Our starting design is a 63-residue minibinder, and it sits against a DUF4440 domain-containing protein from Pandoraea, laying two helices and a short strand across a surface made mostly of strands.

Here is the target: MAGKHIDAVRQLESARFEAMIEGDVDELEKLLADDLFYVHSNGKRETKREFLDAISSGRRRYLDIDVDPKAQELRQFGDTVVVTGKLKVELETATGSLASQMTYTAVHKLLAEAWLVISWQATRMASAD

And here is the starting design: PPLTDEEMADGLDNFFANPDDPVAARAGAEYNAAHPDEPDEWDRRRREEGEGDSPYRYRRRRR

Predicted starting complex, target first:
């Protein structure tokens, strides 16, 4: 039971990152809870609609998402799975691209028979000190 | 006038929410100019570990 839910959430996270890379908002619609609380490294919250609009409009274009499997932890609490970890994300700009490392927490909830992302928060990692 | 350290840090944080914001875009461009396209520690570790095709890495086919 627990391992099955952990595997389902790993698959959800993989599908979400792939959909973000591809700009596949129809797929993202299926993976995100309607009351999604998505927080960027600057503290700005996006709703599900705002998150999807940023991708569909082309304002935020994901080029590379590299998840560090050694830093990733998945913990199940009943119908909720919390994922913490580190990743490197690269976004496209008009003149090139920029990448940065992030620490993140992602929360997933089993709703009916589907796991959905209900919360995301990332913090941009400054240079090592 | 050059960006202060605070403006740079704020711009980089804002970049990952809205990379087309003019202040954020300027911060990104200035960061890249000061840090030429060299692999950082993350990239070096991944190459040394042979994980360029990691199932945990998601990349566009063409940039």
């Amino acid at each position: 039971m627990a391992g099955k839910h952990i595997d389902a959430v790993r698959q959800l996270e993989s599908a979400r990152f792939e959909a973000m890379i591809e700009g596949d908002v129809d797929e993202l619609e299926k993976l995100l809870a309607d009351d999604l609380f998505y927080v960027h490294s600057n503290g700005k919250r996006e709703t599900k609609r705002e998150f999807l609009d940023a991708i569909s409009s082309g304002r935020r274009r994901y080029l590379d998402i590299d998840v560090d499997p050694k830093a990733q932890e998945l913990r199940q609490f009943g119908d909720t799975v919390v994922v913490t970890g580190k990743l490197k994300v690269e976004l496209e700009t008009a003149t090139g691209s920029l990448a940065s490392q992030m620490t993140y927490t992602a929360v997933h909830k089993l709703l009916a028979e589907a796991w959905l992302v209900i919360s995301w928060q990332a913090t941009r990692m400054a240079s090592a000190d | 006038p050059p960006l202060t350290d605070e403006e740079m840090a704020d711009g980089l944080d804002n970049f990952f929410a809205n990379p087309d914001d003019p202040v954020a875009a300027r911060a990104g461009a200035e960061y890249n100019a000061a840090h030429p396209d060299e692999p950082d520690e993350w990239d070096r570790r991944r190459r040394e570990e042979g994980e360029g095709d990691s199932p945990y890495r998601y990349r566009r086919r063409r940039r």

Nothing here is measured in a lab: the structures are computed, and each effect is judged from the predicted interface.

On the binder's first helix, Phe15 and Phe16 cover a hydrophobic patch around target Leu91 and Leu98, while Asp13 pairs with target Arg124. The second helix sets Trp42 and several charged side chains against target Asp66, Asp68 and Lys88. The tail hydrogen-bonds, backbone to backbone, with target Leu63, Ile65 and Val67.

## Candidate 1

We change Asp13 to Glu, Pro19 to Val and Tyr58 to Leu, and predicted binding is much weaker. The original residues touch target Arg124, Arg60 and Phe17, respectively. The variant cannot be placed reliably, so we cannot say which contact suffers.

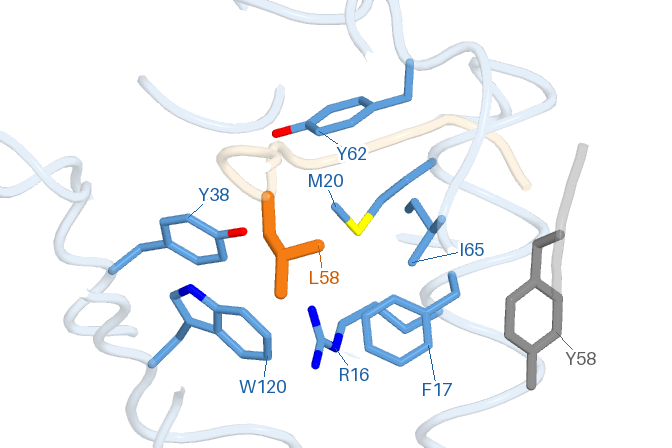
Tyr58 to Leu, overlaid on the earlier pose near target Phe17 and Ile65, with the old side chain gray, the new one orange and target residues blue. Dashes in these pictures mark polar contacts in a single prediction; the text goes by what most predictions agree on, which may be fewer bonds.

## Candidate 2

Changing Asp40 to Val alone greatly reduces predicted binding. Aspartate forms a salt bridge with target Lys88, which valine cannot do. That may be the cost, though there is no dependable pose to check.

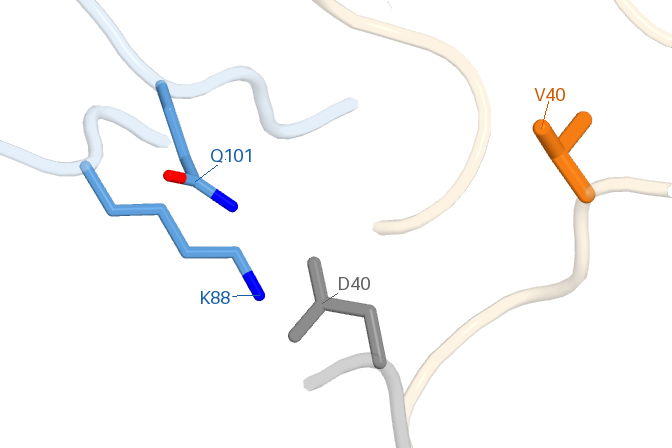
Asp40 to Val, overlaid on the earlier pose beside target Lys88 and Gln101.

## Candidate 3

With Ala27 to Leu, Arg57 to His and Tyr58 to His, predicted binding is much stronger. Position 57 trades its salt bridge with target Asp64 for a hydrogen bond. His58 still rests on target Phe17 and Ile21, but hydrogen-bonds to target Glu18 instead of Ser14. Leu27 makes no lasting contact. The histidines may suit these acidic neighbours, but we cannot separate the changes. This becomes the working design.

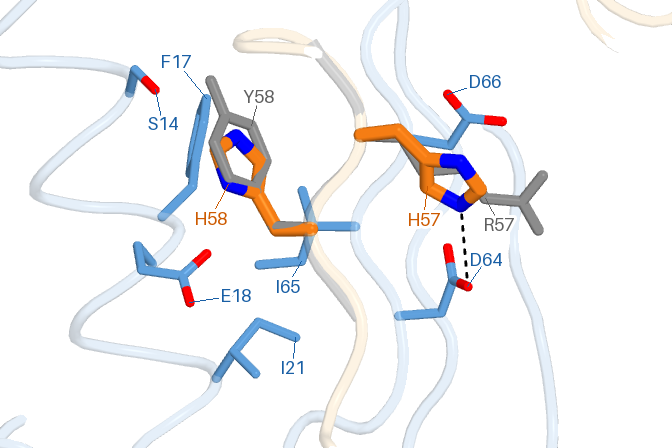
Arg57 to His and Tyr58 to His, among target Phe17, Glu18, Ile21 and Asp64.

## Candidate 4

Next come Asp13 to Asn, Asn32 to Ile, Arg45 to Trp and Arg60 to Val. Predicted binding is reduced. Asn13 offers target Arg124 a hydrogen bond in place of a salt bridge, Ile32 loses the bond to target Ala99's backbone, and Val60 loses those to target Ile21 and Leu63. Any of these polar losses could matter.

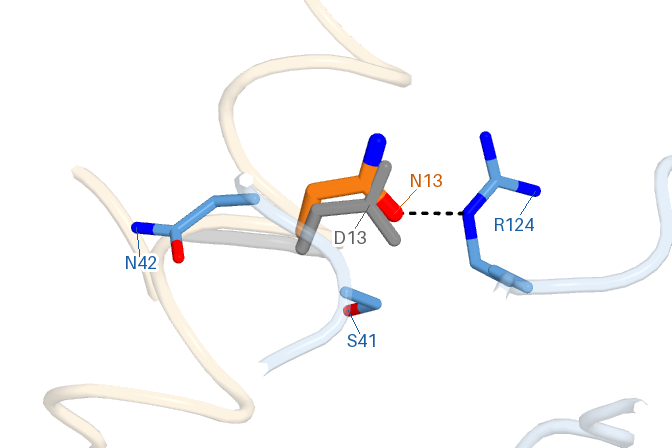
Asp13 to Asn, with target Ser41, Asn42 and Arg124.

## Candidate 5

Take Pro39 to Ile by itself, and predicted binding is improved. Proline has no stable contact, whereas isoleucine reaches target Lys88 and Ala99. The added nonpolar surface probably helps, and removing proline may also relax the binder's helix. We keep it.

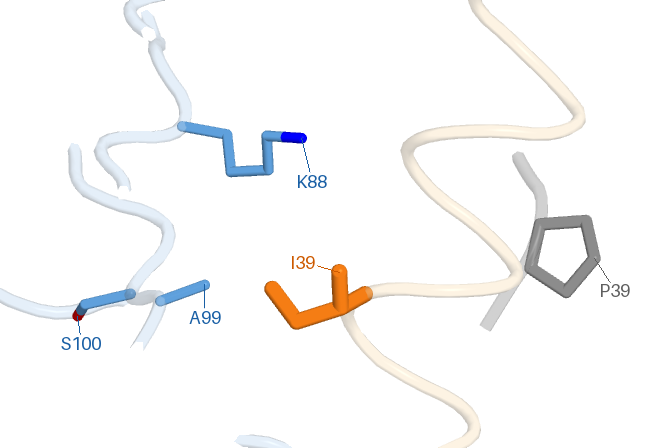
Pro39 to Ile near target Lys88 and Ala99, with the old binder overlaid on the new pose.

## Candidate 6

Phe15 to Trp gives weaker predicted binding. The larger ring keeps its partners and adds target Glu92, but binder Leu12 loses target Ser100 and binder Phe16 loses target Met102. Its bulk may unsettle the surrounding fit.

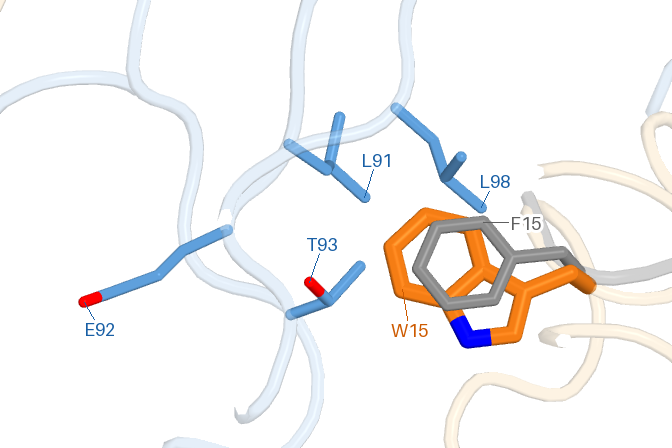
Phe15 to Trp, against target Leu91, Glu92, Thr93 and Leu98.

## Candidate 7

After Ala25 to Val, Gly28 to Ala and Arg61 to Pro, predicted binding is essentially unchanged. The first two positions only graze target Leu98, before and after, and the third has no regular partner. The working design stays.

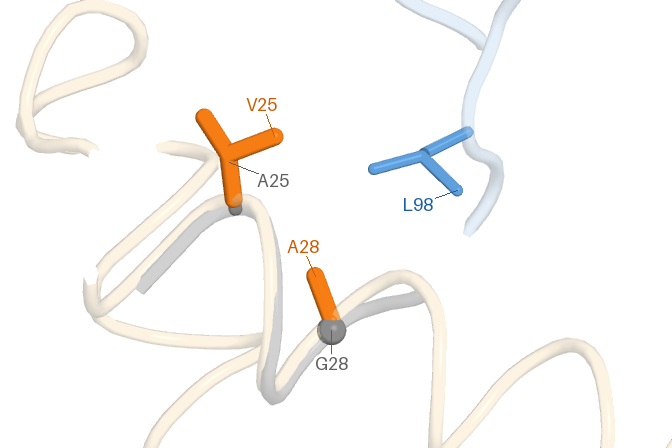
Ala25 to Val and Gly28 to Ala, near target Leu98.

## Candidate 8

Now we combine Phe15 to Met, Ala17 to Tyr, Asp43 to Pro and Arg45 to Gln. Predicted binding is sharply reduced. Tyr17 gains target Asn42 and Glu46, but Met15 loses target Leu91, and positions 43 and 45 give up salt bridges to target Lys88 and Asp68. Proline may also strain the helix.

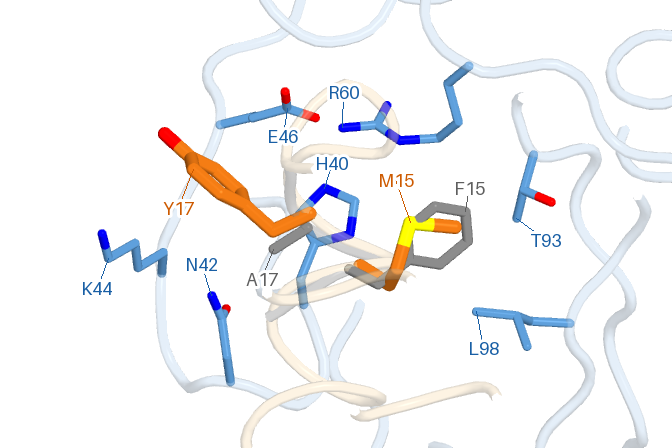
Ala17 to Tyr and Phe15 to Met, with target His40, Asn42, Glu46, Thr93 and Leu98.

## Candidate 9

Phe15 to Trp, Tyr31 to Trp, Arg45 to Asn and Tyr56 to Leu make predicted binding far weaker. Leu56 preserves the contacts with target Val67 and Pro69, and position 31 stays peripheral. Likelier causes are Trp15, already unfavorable alone, and the lost salt bridge from position 45 to target Asp68.

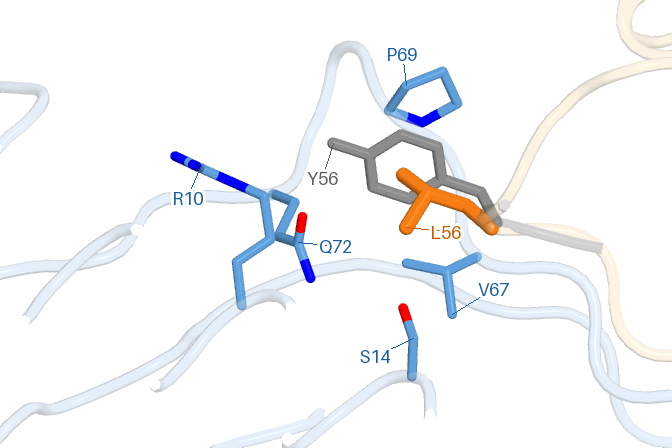
Tyr56 to Leu, beside target Val67 and Pro69.

## Candidate 10

Here we have Phe16 to Met, Tyr56 to Trp, His57 to Arg and His58 to Tyr, and predicted binding is weaker. Met16 loses target Val89, while Trp56 keeps the same partners. Arg57 regains its salt bridge to target Asp64 but approaches the target's positive Lys88, and Tyr58 hydrogen-bonds to target Ser14 instead of Glu18. No single change can be blamed.

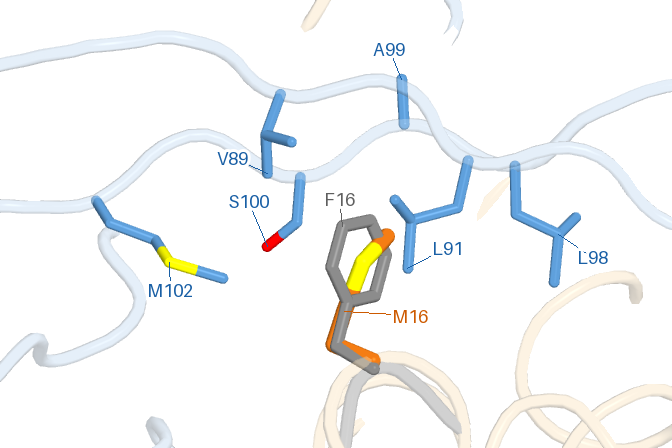
Phe16 to Met, among target Val89, Leu91, Leu98 and Met102.

## Candidate 11

Asp20 to Gln leaves predicted binding about the same. Both residues lie against target Arg59, and glutamine adds a hydrogen bond to its backbone. That bond may merely replace one with water. We keep the working design.

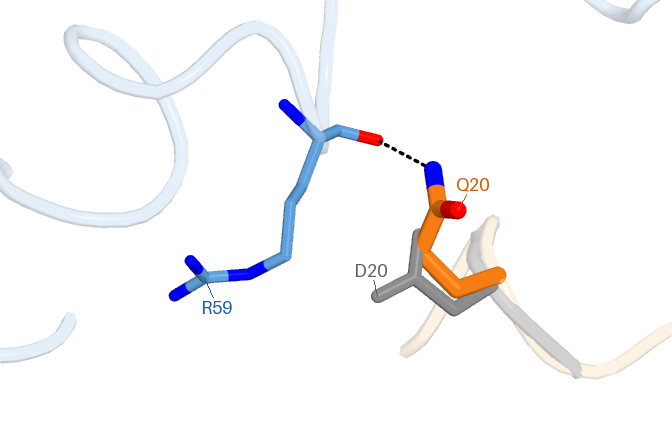
Asp20 to Gln, next to target Arg59.

## Candidate 12

With Pro19 to Asp, Arg45 to His and Arg59 to Val, predicted binding is greatly reduced. Beforehand, binder Pro19 touches target Arg59 and Arg60, binder Arg45 pairs with target Asp68, and binder Arg59 touches target Asp64. Less positive charge near those acids could hurt, but the new pose is too uncertain to tell.

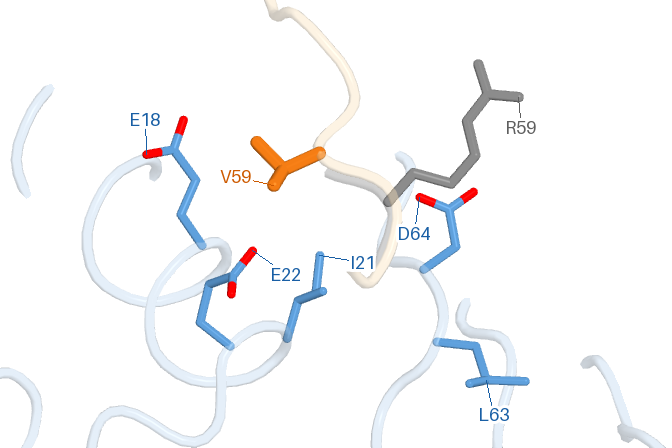
Binder Arg59 to Val, near target Leu63 and Asp64.

## Candidate 13

Consider Phe15 to His, Ile39 to Val, Asp43 to Ala and Arg59 to Glu. Predicted binding is much weaker. His15 loses target Leu91, and Val39 and Ala43 both release target Lys88, although binder Asp40 now pairs with it. Glu59 leaves target Asp64, plausibly through repulsion.

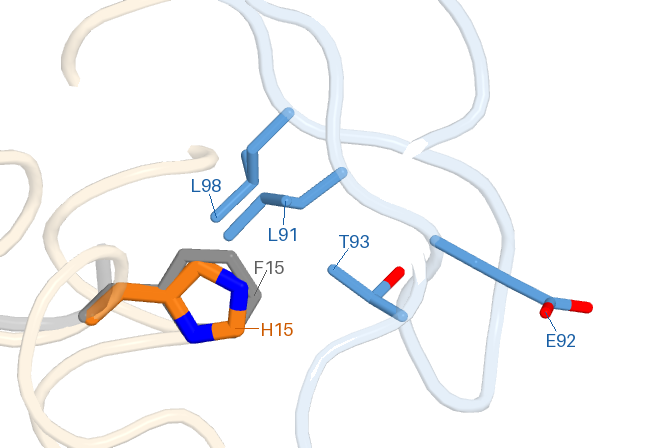
Phe15 to His, with target Leu91, Thr93 and Leu98.

## Candidate 14

We try Phe16 to Met, Asp20 to Gln, Pro36 to Ala and Glu49 to Leu, and predicted binding is stronger. Met16 covers less, retaining target Val89, Leu91 and Ser100. Gln20 again bonds to target Arg59's backbone, and Ala36 has no steady partner. Leu49 still touches target Lys70, shedding both that salt bridge and a like-charge encounter with target Asp68. Less repulsion or a more regular helix might explain the gain. All four enter the working design.

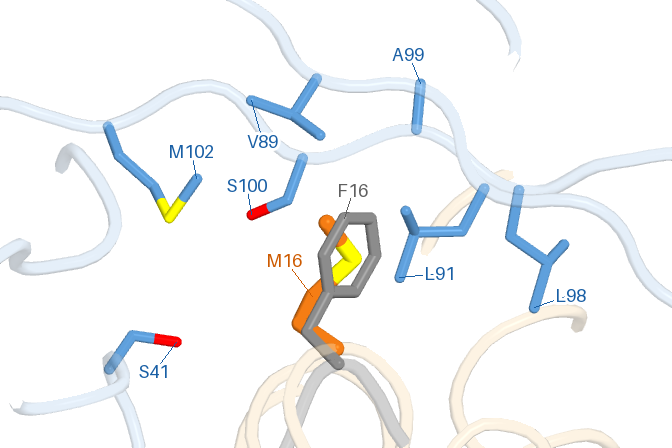
Phe16 to Met, beside target Val89, Leu91 and Ser100.

## Candidate 15

Leu12 to Arg, Arg46 to Lys and Leu49 to Val together reduce predicted binding. Arg12 adds a hydrogen bond to target Ser100. Lys46 keeps the salt bridge to target Asp66 but loses target Pro69, and Val49 hardly reaches target Lys70. The shorter side chains may fit less snugly.

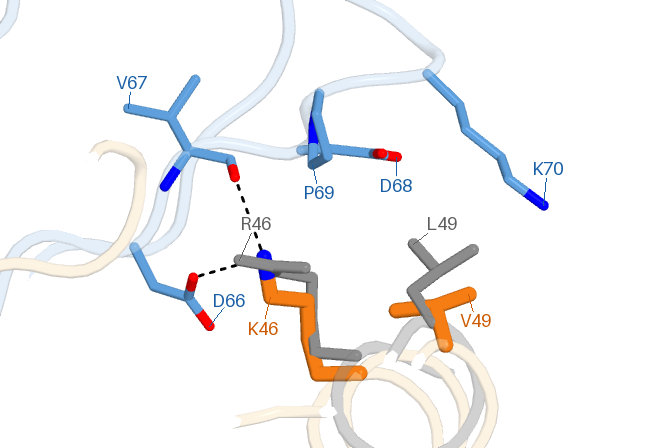
Arg46 to Lys and Leu49 to Val, along target Asp66, Pro69 and Lys70.

## Candidate 16

For Leu3 to Pro, Ala25 to Val and Asp53 to Asn, predicted binding is about level. Positions 3 and 53 make no persistent contact either way, and Val25 just brushes target Thr93 and Leu98. None is carried forward.

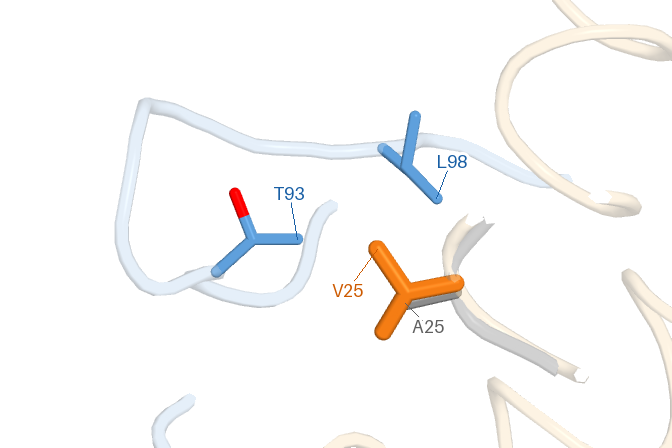
Ala25 to Val, near target Thr93 and Leu98.

## Candidate 17

When we change Asp10 to Arg, Gly28 to Ala and His58 to Pro, predicted binding is roughly unchanged. The first two stay marginal, but Pro58 loses histidine's contacts, including hydrogen bonds to target Glu18 and Ile65. The contacts do not explain this tolerance. The working design stands.

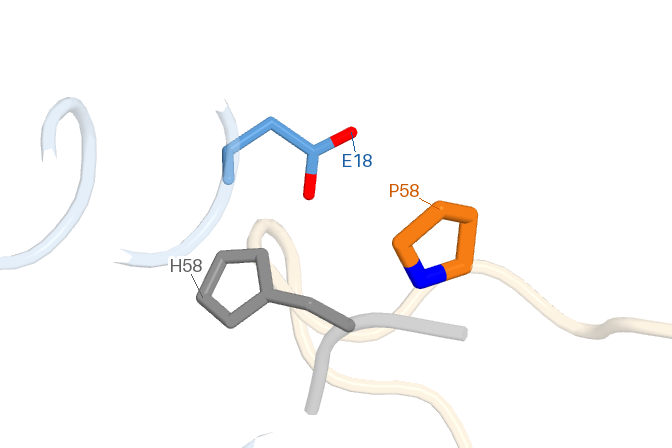
His58 to Pro near target Glu18, with the old binder overlaid on the new pose.

## Candidate 18

Asp5 to Glu, Gly28 to Ala and His57 to Arg leave predicted binding much as it is. The first two add no contacts of their own. Arg57 forms salt bridges with target Asp64 and Asp66, perhaps offset by its closeness to target Lys88. We adopt none of them.

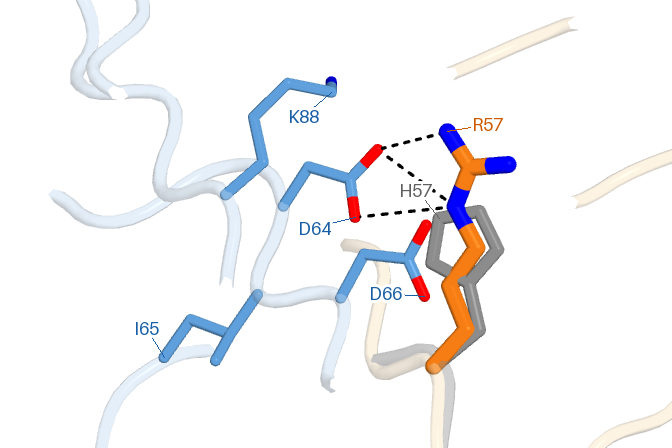
His57 to Arg, with target Asp64, Asp66 and Lys88.

## Candidate 19

With Asp13 to Leu, Asn32 to Glu and Glu38 to Arg, predicted binding is far weaker. Glu32 keeps asparagine's contacts, and Arg38 swaps a hydrogen bond to target Ser127 for others to target Gln101 and Met125. Leu13 loses the hydrogen bond to target Ser41 and the salt bridge to target Arg124, making it the likeliest cause.

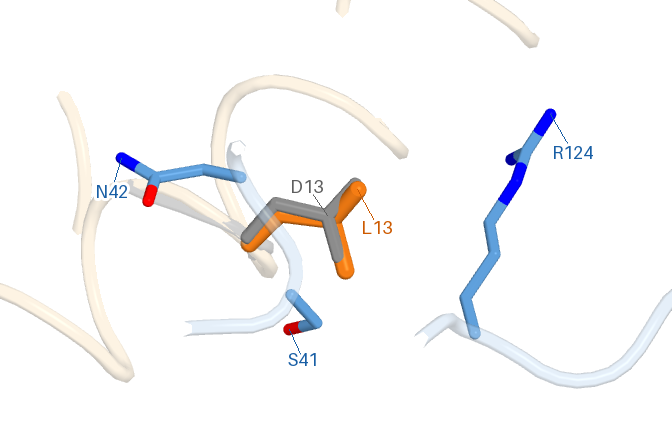
Asp13 to Leu, against target Ser41, Asn42 and Arg124.

## What this target wants

The best design is candidate 14, which also carries the changes from candidates 3 and 5. Its interface is confidently modelled, and its predicted binding is much stronger than the starting design's.

Here is its sequence: PPLTDEEMADGLDNFMANPQDPVAARLGAEYNAAHADEIDEWDRRRRELGEGDSPYHHRRRRR

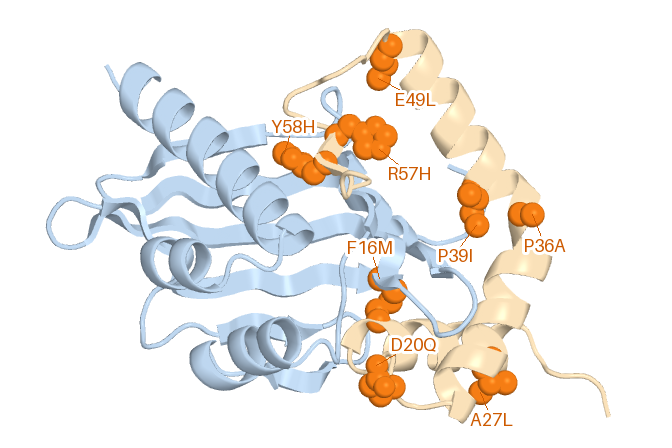
The final complex, with the target pale blue, the binder pale orange and side chains that differ from the start as orange spheres.

So what do the predictions favor? On the first helix, they favor Asp13 facing target Ser41 and Arg124, with Phe15 and either Met or Phe at 16 on the hydrophobic patch. On the second, they favor matched charges: Asp43 for target Lys88 and Arg46 for target Asp66. Binder Trp42 lies across that surface, though it is never varied. Ile beats Pro at 39, even though its contacts fade in the final model, and Leu suits 49 in combination. The tail pairs with the target's strand, but His57 and His58, which arrive with a large gain, each prove replaceable.

The predictions argue against Val at 40 and Trp at 15, each tested alone. Every candidate that replaces binder Asp13, Asp43 or Arg45 also fares worse, always alongside other changes, so they more tentatively favor keeping those charges.